# Exploring a minibinder interface, one step at a time

The target is the citrate lyase subunit beta-like protein from Cupriavidus basilensis.

Target sequence: MAAAAIARSYLFVPANRPERFAKANASGAHAVILDLEDAVSDKDKCRARGLLEAYLANGGSGMVRINATQTEWFEGDVRLGREQGVTGIVLPKAESAADVALVARHLRARR

Starting binder: SDATMIKFFNDNVIIVLIQKGGKVEVRVLKYDDKTDEYELKYRYTADNVKYVEIEKSDDEVTFYFYDKNDDYFYKKYDLN

In silico complex, binder last:
Amino acid sequence: MAAAAIARSYLFVPANRPERFAKANASGAHAVILDLEDAVSDKDKCRARGLLEAYLANGGSGMVRINATQTEWFEGDVRLGREQGVTGIVLPKAESAADVALVARHLRARR
Amino acid sequence: SDATMIKFFNDNVIIVLIQKGGKVEVRVLKYDDKTDEYELKYRYTADNVKYVEIEKSDDEVTFYFYDKNDDYFYKKYDLN
């Protein structure tokens, strides 16, 4: 993962392993990232999103790494950012102002 | 590698952390209800940053920029 520059310590948890989410959040890591991207095979990404959505709907929390804006999974993934427990979004390979603006508009709906 | 992290600060304010190579940029964006758009209110780019920590209060955000030796400097932005 990129970014030592984002947090001092990271704990990535594949989003298709929901049994691990609560323990990860209790671990004391500076950032726990519930990962729909690199940790989840393409064939499992939609199922993983469903598992993550259920966790968040039941009061779960964490940061979420979503799939890139160019992928078929982006629209479904980014909508998860509206859940109250989502503390932030990690967007892989985003460099353009348009990519950030797109995600920011989806996150605005939390108001 | 390159990454962007987008975090809520509050209902109207988001913080963006962008890593590109050895550079890190932080941004503060505030929602403007007159234009229905987020407006860029603050941007700062630093070299040779290992990680960034964010401290927030009701009206202020502080970015702490740490190098490889854990020496740091900070930048503050007043949300008001």
């Amino acid at each position: 993962m990129a970014a030592a520059a984002i947090a001092r310590s990271y704990l990535f948890v594949p989003a298709n392993r929901p049994e691990r989410f609560a323990k990860a959040n209790a671990s004391g890591a500076h950032a726990v990232i519930l990962d729909l991207e690199d940790a989840v095979s393409d064939k499992d990404k939609c199922r993983a999103r469903g598992l993550l959505e259920a966790y968040l709907a039941n009061g779960g929390s964490g940061m979420v790494r979503i799939n890139a804006t160019q992928t078929e999974w982006f629209e479904g993934d980014v909508r998860l950012g509206r859940e109250q427990g989502v503390t932030g979004i990690v967007l892989p390979k985003a460099e353009s102002a348009a990519d950030v603006a797109l995600v920011a508009r989806h996150l605005r709906a939390r108001r | 590698s390159d990454a962007t992290m987008i975090k809520f600060f509050n209902d109207n304010v988001i913080i963006v952390l962008i890593q590109k190579g050895g550079k890190v940029e932080v941004r503060v964006l505030k929602y403007d209800d007159k234009t229905d758009e987020y407006e860029l209110k603050y941007r700062y780019t630093a070299d040779n940053v290992k990680y960034v920590e964010i401290e927030k209060s009701d009206d202020e955000v502080t970015f702490y920029f740490y190098d490889k030796n854990d020496d740091y400097f900070y930048k503050k932005y007043d949300l008001n």

All structures and binding effects described here come from calculation rather than experiment.

## 1. K20R

Problem: Binder K20, on strand 2, only grazes target E95. What does arginine do here?

Solution: The prediction is essentially unchanged, so the starting design remains the running best. R20 finds no lasting partner, suggesting its longer reach adds little.

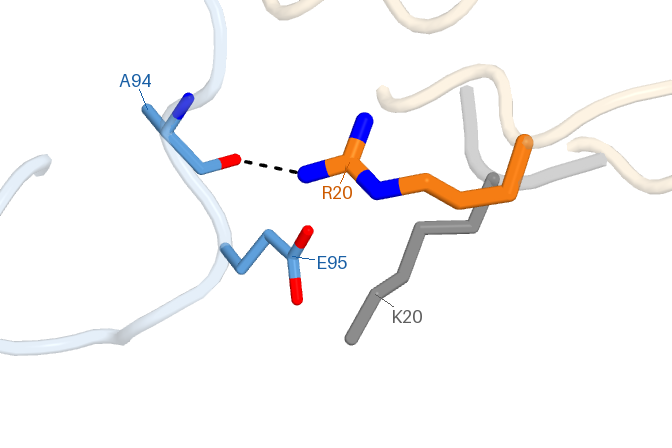
K20R beside target A94 and E95, with the old side chain gray, the new one orange and target residues blue. These views use one predicted model apiece and draw its polar contacts as dashes; the text counts only contacts that most of the models share.

## 2. F8Y, V49K, Y51F

Problem: On strand 1, F8 rests against target L107 and R110. Loop residue V49 skims target A5, while Y51 on strand 5 contacts target A5 and A7 and hydrogen-bonds to R8. How do these substitutions fare together?

Solution: They underperform in silico and are dropped. Y8 retains only target L107, K49 is unengaged, and F51 loses the tyrosine's contacts. The missing hydroxyl at position 51 may contribute.

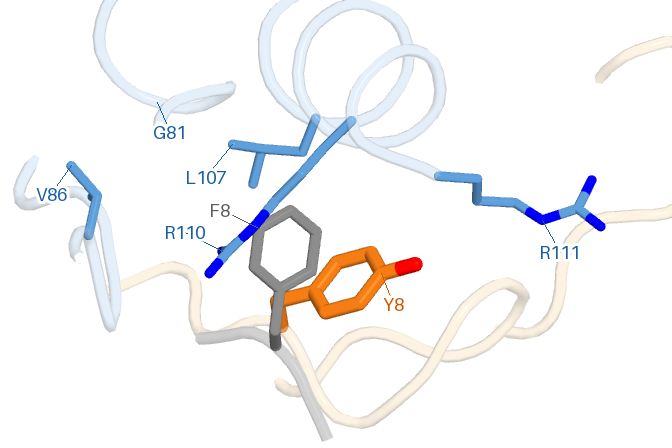
F8Y near target V86, L107 and R110.

## 3. D2Y

Problem: Loop residue D2 brushes target K93. Does an aromatic ring change things?

Solution: The predicted effect is neutral, and D2 stays. Y2 lies against target A94 and E95, but the added contact brings no evident benefit.

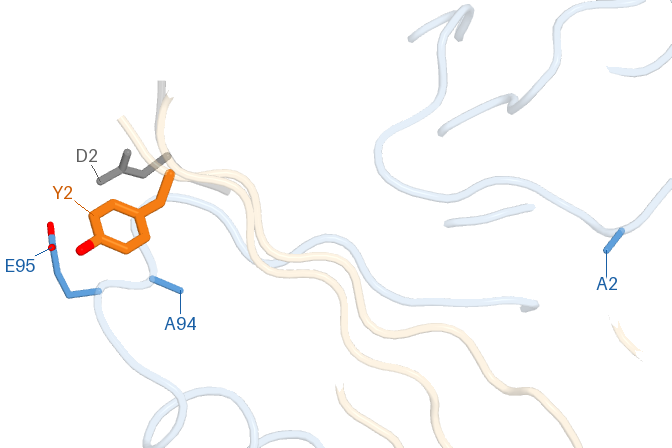
D2Y with target A94 and E95.

## 4. N12W

Problem: N12, in a loop, lightly touches target R111. What happens with bulky tryptophan?

Solution: The calculation disfavors it, and it is discarded. W12 has no consistent partner and the binder shifts, perhaps because a large ring suits this polar spot poorly.

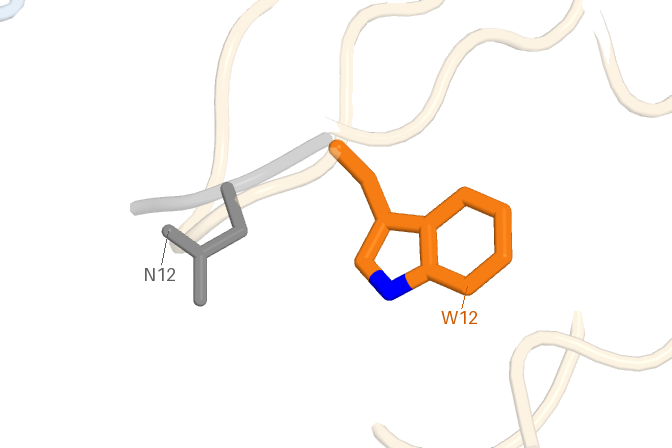
N12W, with the old binder overlaid on the new pose.

## 5. T4I

Problem: T4, on strand 1, pairs its backbone with target L91. What if isoleucine replaces it?

Solution: T4I is predicted to stabilize the complex and becomes the running best. I4 keeps the backbone bond and nestles against target L91, A94 and V100. It probably preserves threonine's strand-friendly branching while burying more nonpolar surface.

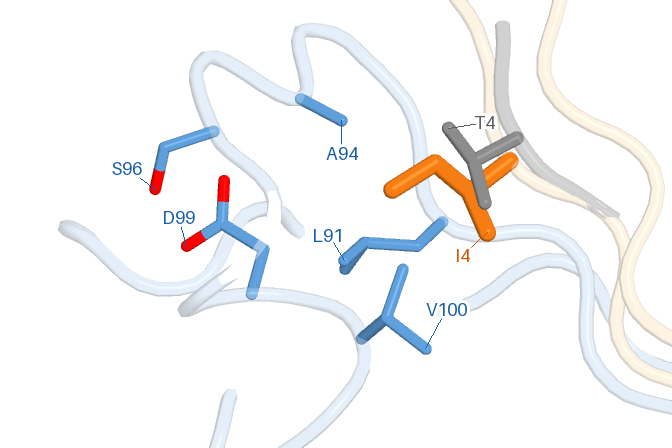
T4I among target L91, A94 and V100.

## 6. N12H

Problem: Binder N12 now hydrogen-bonds to target R111. How does histidine compare?

Solution: The predicted effect is negative, so asparagine stays. H12 only grazes target R111, and salt bridges from binder D33 and E37 disappear. The ring may be unable to reproduce the amide's bonding geometry.

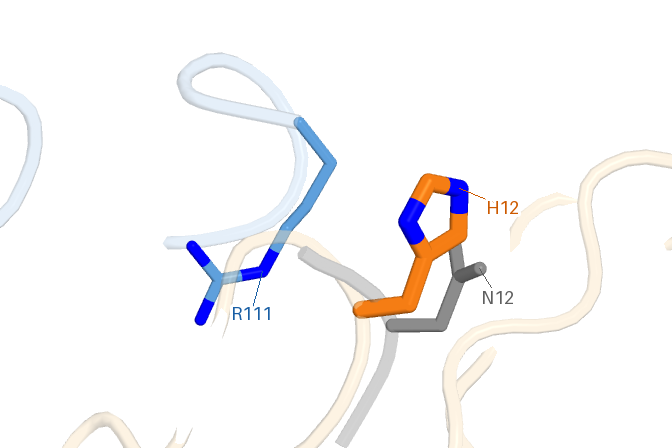
N12H beside target R111.

## 7. D2S, D32S

Problem: D2 now shares a backbone hydrogen bond with target K93, while D32 on strand 3 has no regular partner. What do serines bring?

Solution: The pair outperforms in silico and is kept. S2 retains the bond and contacts target E95, binder A3 pairs with target A94, and S32 stays unengaged. Removing negative charge near target E95 may help, though neither substitution is tested alone.

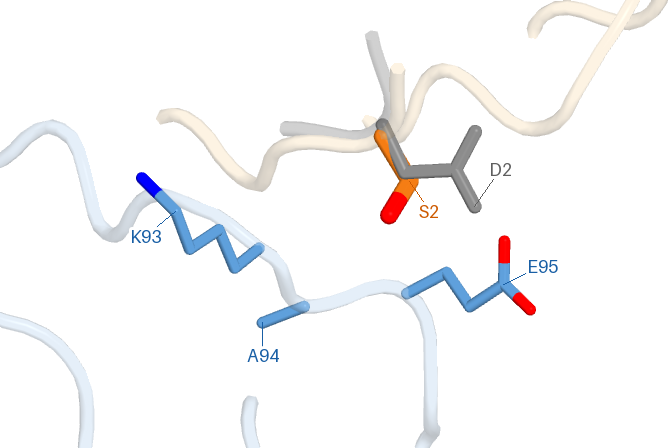
D2S alongside target K93, A94 and E95.

## 8. L17V, Y31W

Problem: L17 on strand 2 makes no lasting contact, and Y31 on strand 3 leans on target R108 and R111. What follows from shrinking one and enlarging the other?

Solution: The pair is predicted to destabilize the complex and is dropped. V17 brushes target A5, while W31 retains only target R108. Tryptophan may fit the arginines less well.

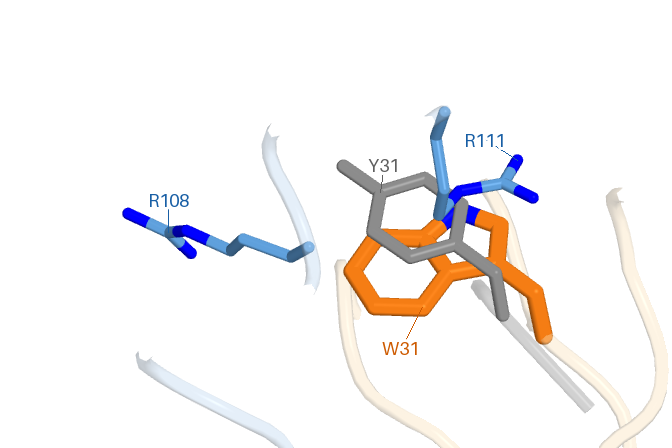
Y31W with target R108 and R111.

## 9. I6K, L17K, K50R

Problem: Binder I6, on strand 1, pairs with target I89 and touches target V103. L17 and strand 5's K50 lack steady partners. How do basic replacements fare?

Solution: They are strongly disfavored by the calculation and discarded. The binder cannot be placed reliably, so its contacts are unknown. Burying a charge at position 6 is one plausible cause.

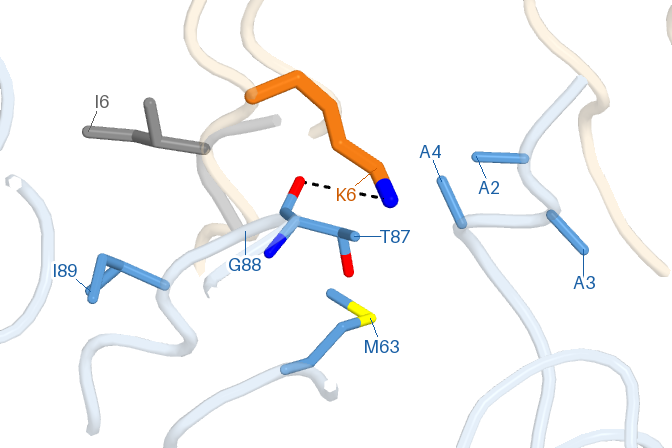
I6K with target M63, T87, G88 and I89.

## 10. F8V, D36W, Y51H

Problem: F8 now contacts target V86, T87, G88, L107 and R110. D36 on strand 4 salt-bridges target R108, and Y51 hydrogen-bonds to target R8. What does replacing all three do?

Solution: The predicted effect is strongly negative, and none is kept. V8 reaches only target L107, W36 disengages, H51 skims target S9, and the binder shifts. Lost packing and lost polar bonds probably compound each other.

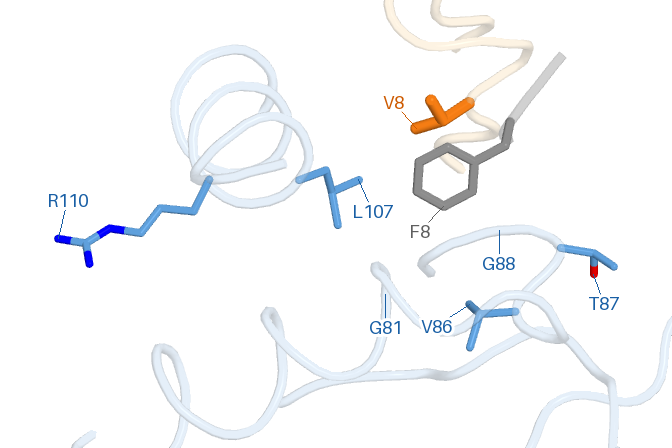
F8V amid target V86, L107 and R110.

## 11. F8Y, L29M, V52A

Problem: F8 occupies that same pocket, L29 on strand 3 grazes target V100 and A104, and V52 on strand 5 is unengaged. Do these substitutions matter?

Solution: The calculation is indifferent, so the running best stands. Y8 keeps most contacts and hydrogen-bonds to target G81's backbone, while M29 and A52 remain peripheral. The pocket apparently tolerates tyrosine.

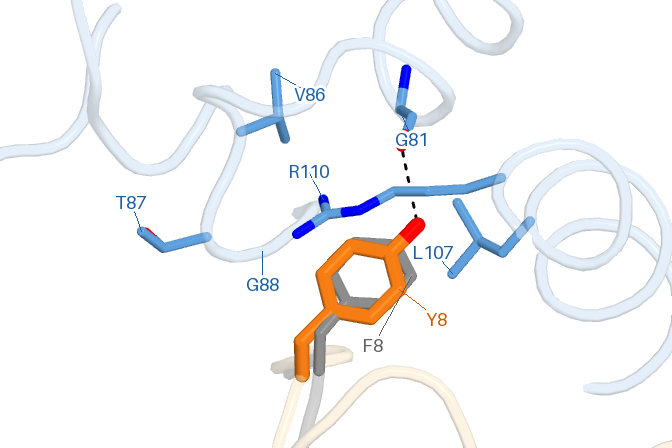
F8Y near target G81, V86 and L107.

## 12. M5L, K23R, E37D

Problem: M5 on strand 1 sits against target M63 and V90, and K23 on strand 3 is unengaged. E37 on strand 4 touches target R105 and salt-bridges R108. What do conservative swaps yield?

Solution: They underperform badly in silico and are dropped. L5 merely brushes its neighbors, D37 loses the salt bridge, and R23 stays free. Both shortened side chains may lack the necessary reach.

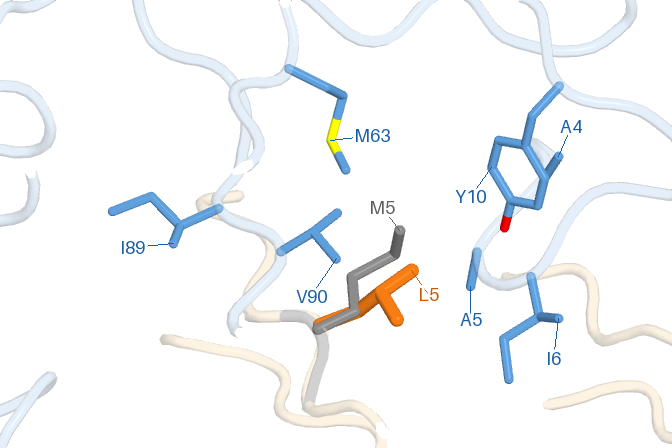
M5L among target Y10, M63 and V90.

## 13. A3Y, N12D, R27M

Problem: A3 on strand 1 pairs with target A94, N12 hydrogen-bonds to target R111, and R27 on strand 3 skims target A97. How does this combination fare?

Solution: It is favored by the calculation and becomes the running best. Y3 keeps its pairing, contacts target I6 and hydrogen-bonds to target Y10. D12 salt-bridges target R111, and M27 covers target A97 and V100. Each looks chemically well matched, but their contributions cannot be separated.

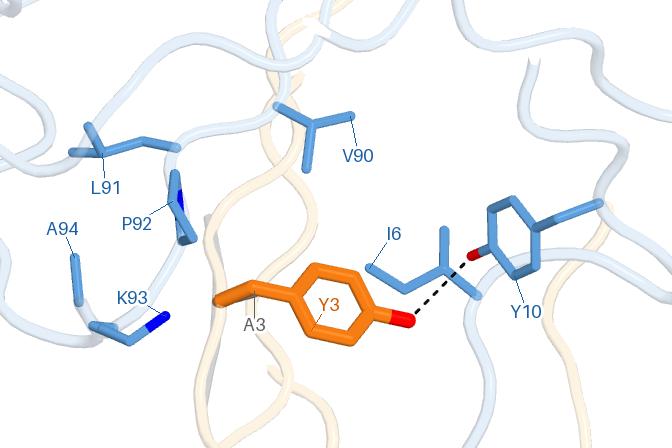
A3Y with target I6, Y10 and A94.

## 14. F8H, L29M

Problem: F8 fills the pocket by target V86 and L107, while L29 grazes target V100 and A104. What about histidine and methionine?

Solution: The predicted effect is negative, and both are discarded. H8 hydrogen-bonds to target G81 and R110 but loses V86, and M29 remains marginal. Since L29M appears in neutral step 11, the smaller, more polar ring is the likelier cause.

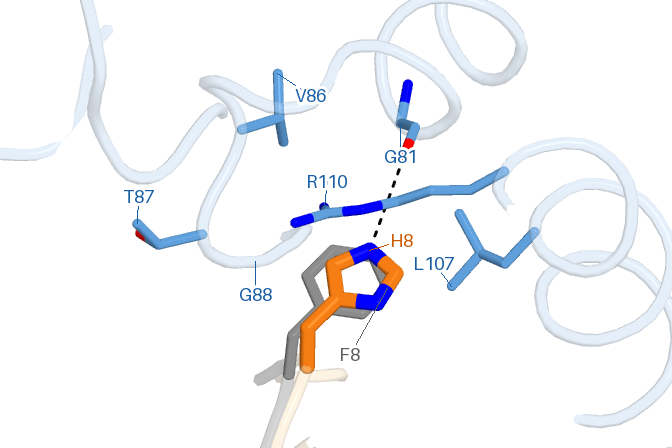
F8H near target G81, V86 and R110.

## 15. K7F, Y31F, E37D

Problem: K7 on strand 1 brushes target M63, T87 and G88. Y31 contacts target R108 and R111, and E37 salt-bridges target R108. What do these replacements do?

Solution: They are predicted to destabilize the complex and are dropped. F7 engages target I6 and M63, and F31 keeps both arginines, but binder D36 and D37 form no bridge to target R108. That loss may outweigh the added packing.

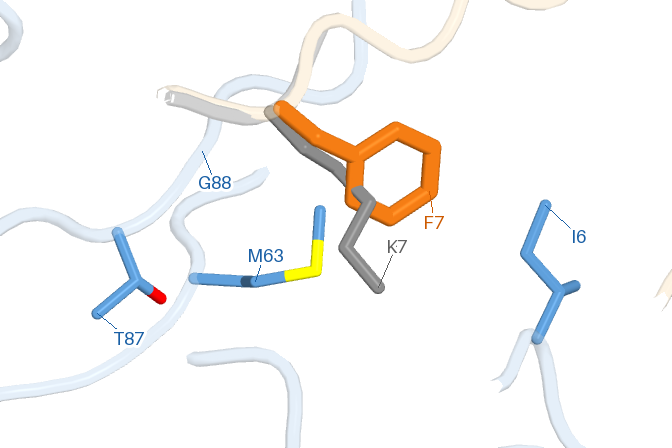
K7F beside target I6 and M63.

## 16. F8Y, D36E, E53D

Problem: F8 sits by target L107, D36 salt-bridges target R108, and E53 on strand 5 salt-bridges target R8. What if the ring gains a hydroxyl and the acids trade lengths?

Solution: The calculation strongly disfavors this set, and it is discarded. Y8 again bonds to target G81, but both salt bridges vanish. Tyrosine seems tolerated in step 11, which points toward acid length.

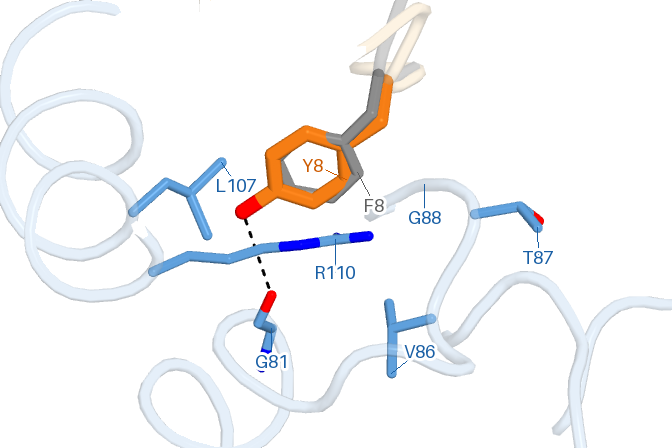
F8Y with target G81, T87 and R110.

## 17. K7F, V16T, E37D

Problem: K7 skims target M63, V16 on strand 2 touches target V100, and E37 engages target R105 and R108. How does this trio compare?

Solution: It underperforms by a wide margin in silico and is dropped. F7 meets target I6 and M63, T16 retains target V100, and D37 bridges to target R105. The binder shifts and loses backbone bonds to target A94. A hydroxyl against nonpolar surface and a shorter acid may both contribute.

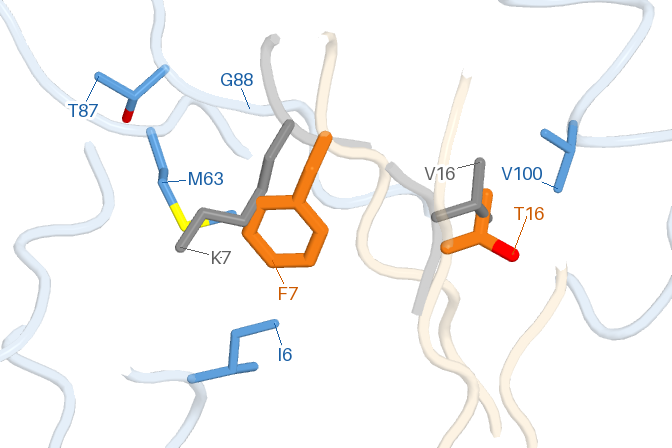
K7F and V16T with target I6, M63 and V100.

## 18. S2K, F8L, V49T

Problem: S2 pairs with target K93 and A94 and hydrogen-bonds to E95. F8 contacts the pocket by target L107, and V49 grazes target A3 to A5. What do these substitutions change?

Solution: The predicted effect is negative, so none is kept. K2 holds its backbone bonds but loses target E95, L8 loses target G88 and L107, and T49 disengages. Leucine may underfill the pocket, though the cause is not isolated.

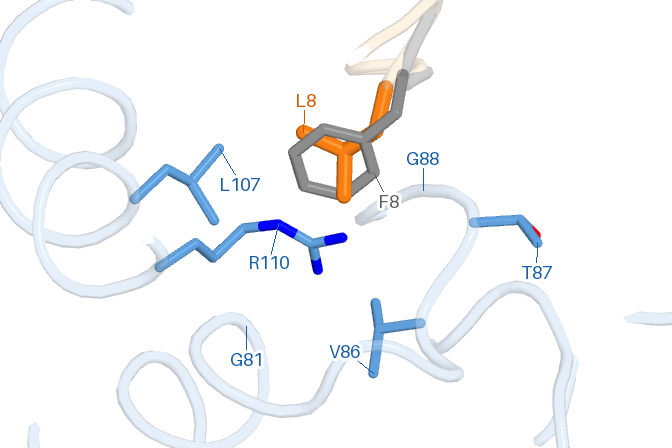
F8L among target V86, G88 and L107.

## What this target wants

The overall best comes from step 13 and carries D2S, A3Y, T4I, N12D, R27M and D32S. It far outperforms the start in silico, with a confidently modelled interface.

Final binder: SSYIMIKFFNDDVIIVLIQKGGKVEVMVLKYSDKTDEYELKYRYTADNVKYVEIEKSDDEVTFYFYDKNDDYFYKKYDLN

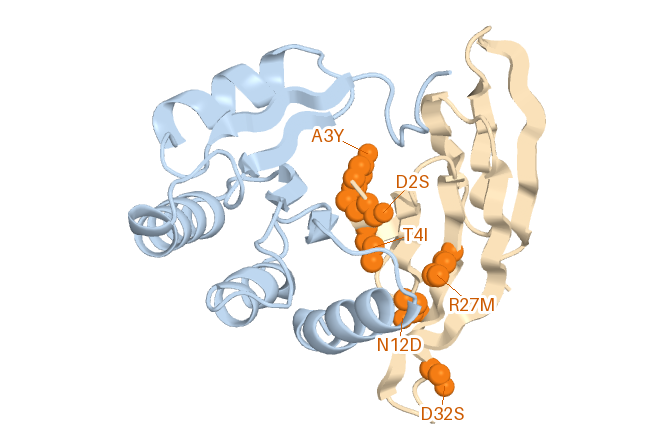
The final complex, with the target pale blue, the binder pale orange and substituted side chains as orange spheres.

The predictions favor a binder whose first strand pairs with the target backbone at T87, I89, L91 and A94. Along that stretch they favor serine at binder position 2, tyrosine at 3, hydrophobic I4, M5 and I6, and phenylalanine or tyrosine at 8. Nonpolar V16 and M27 cover target V100. Among the gains, only T4I is isolated.

Around this core, the predictions favor acids that reach target arginines: binder D12 to R111, D36 and E37 to R108, and E53 to R8, supported by binder Y31 and Y51. Designs fare worse in silico with rings at binder position 12, charge at 6, smaller residues at 8, or altered acid lengths at 36, 37 and 53, although all but the first of these warnings rest on combined substitutions.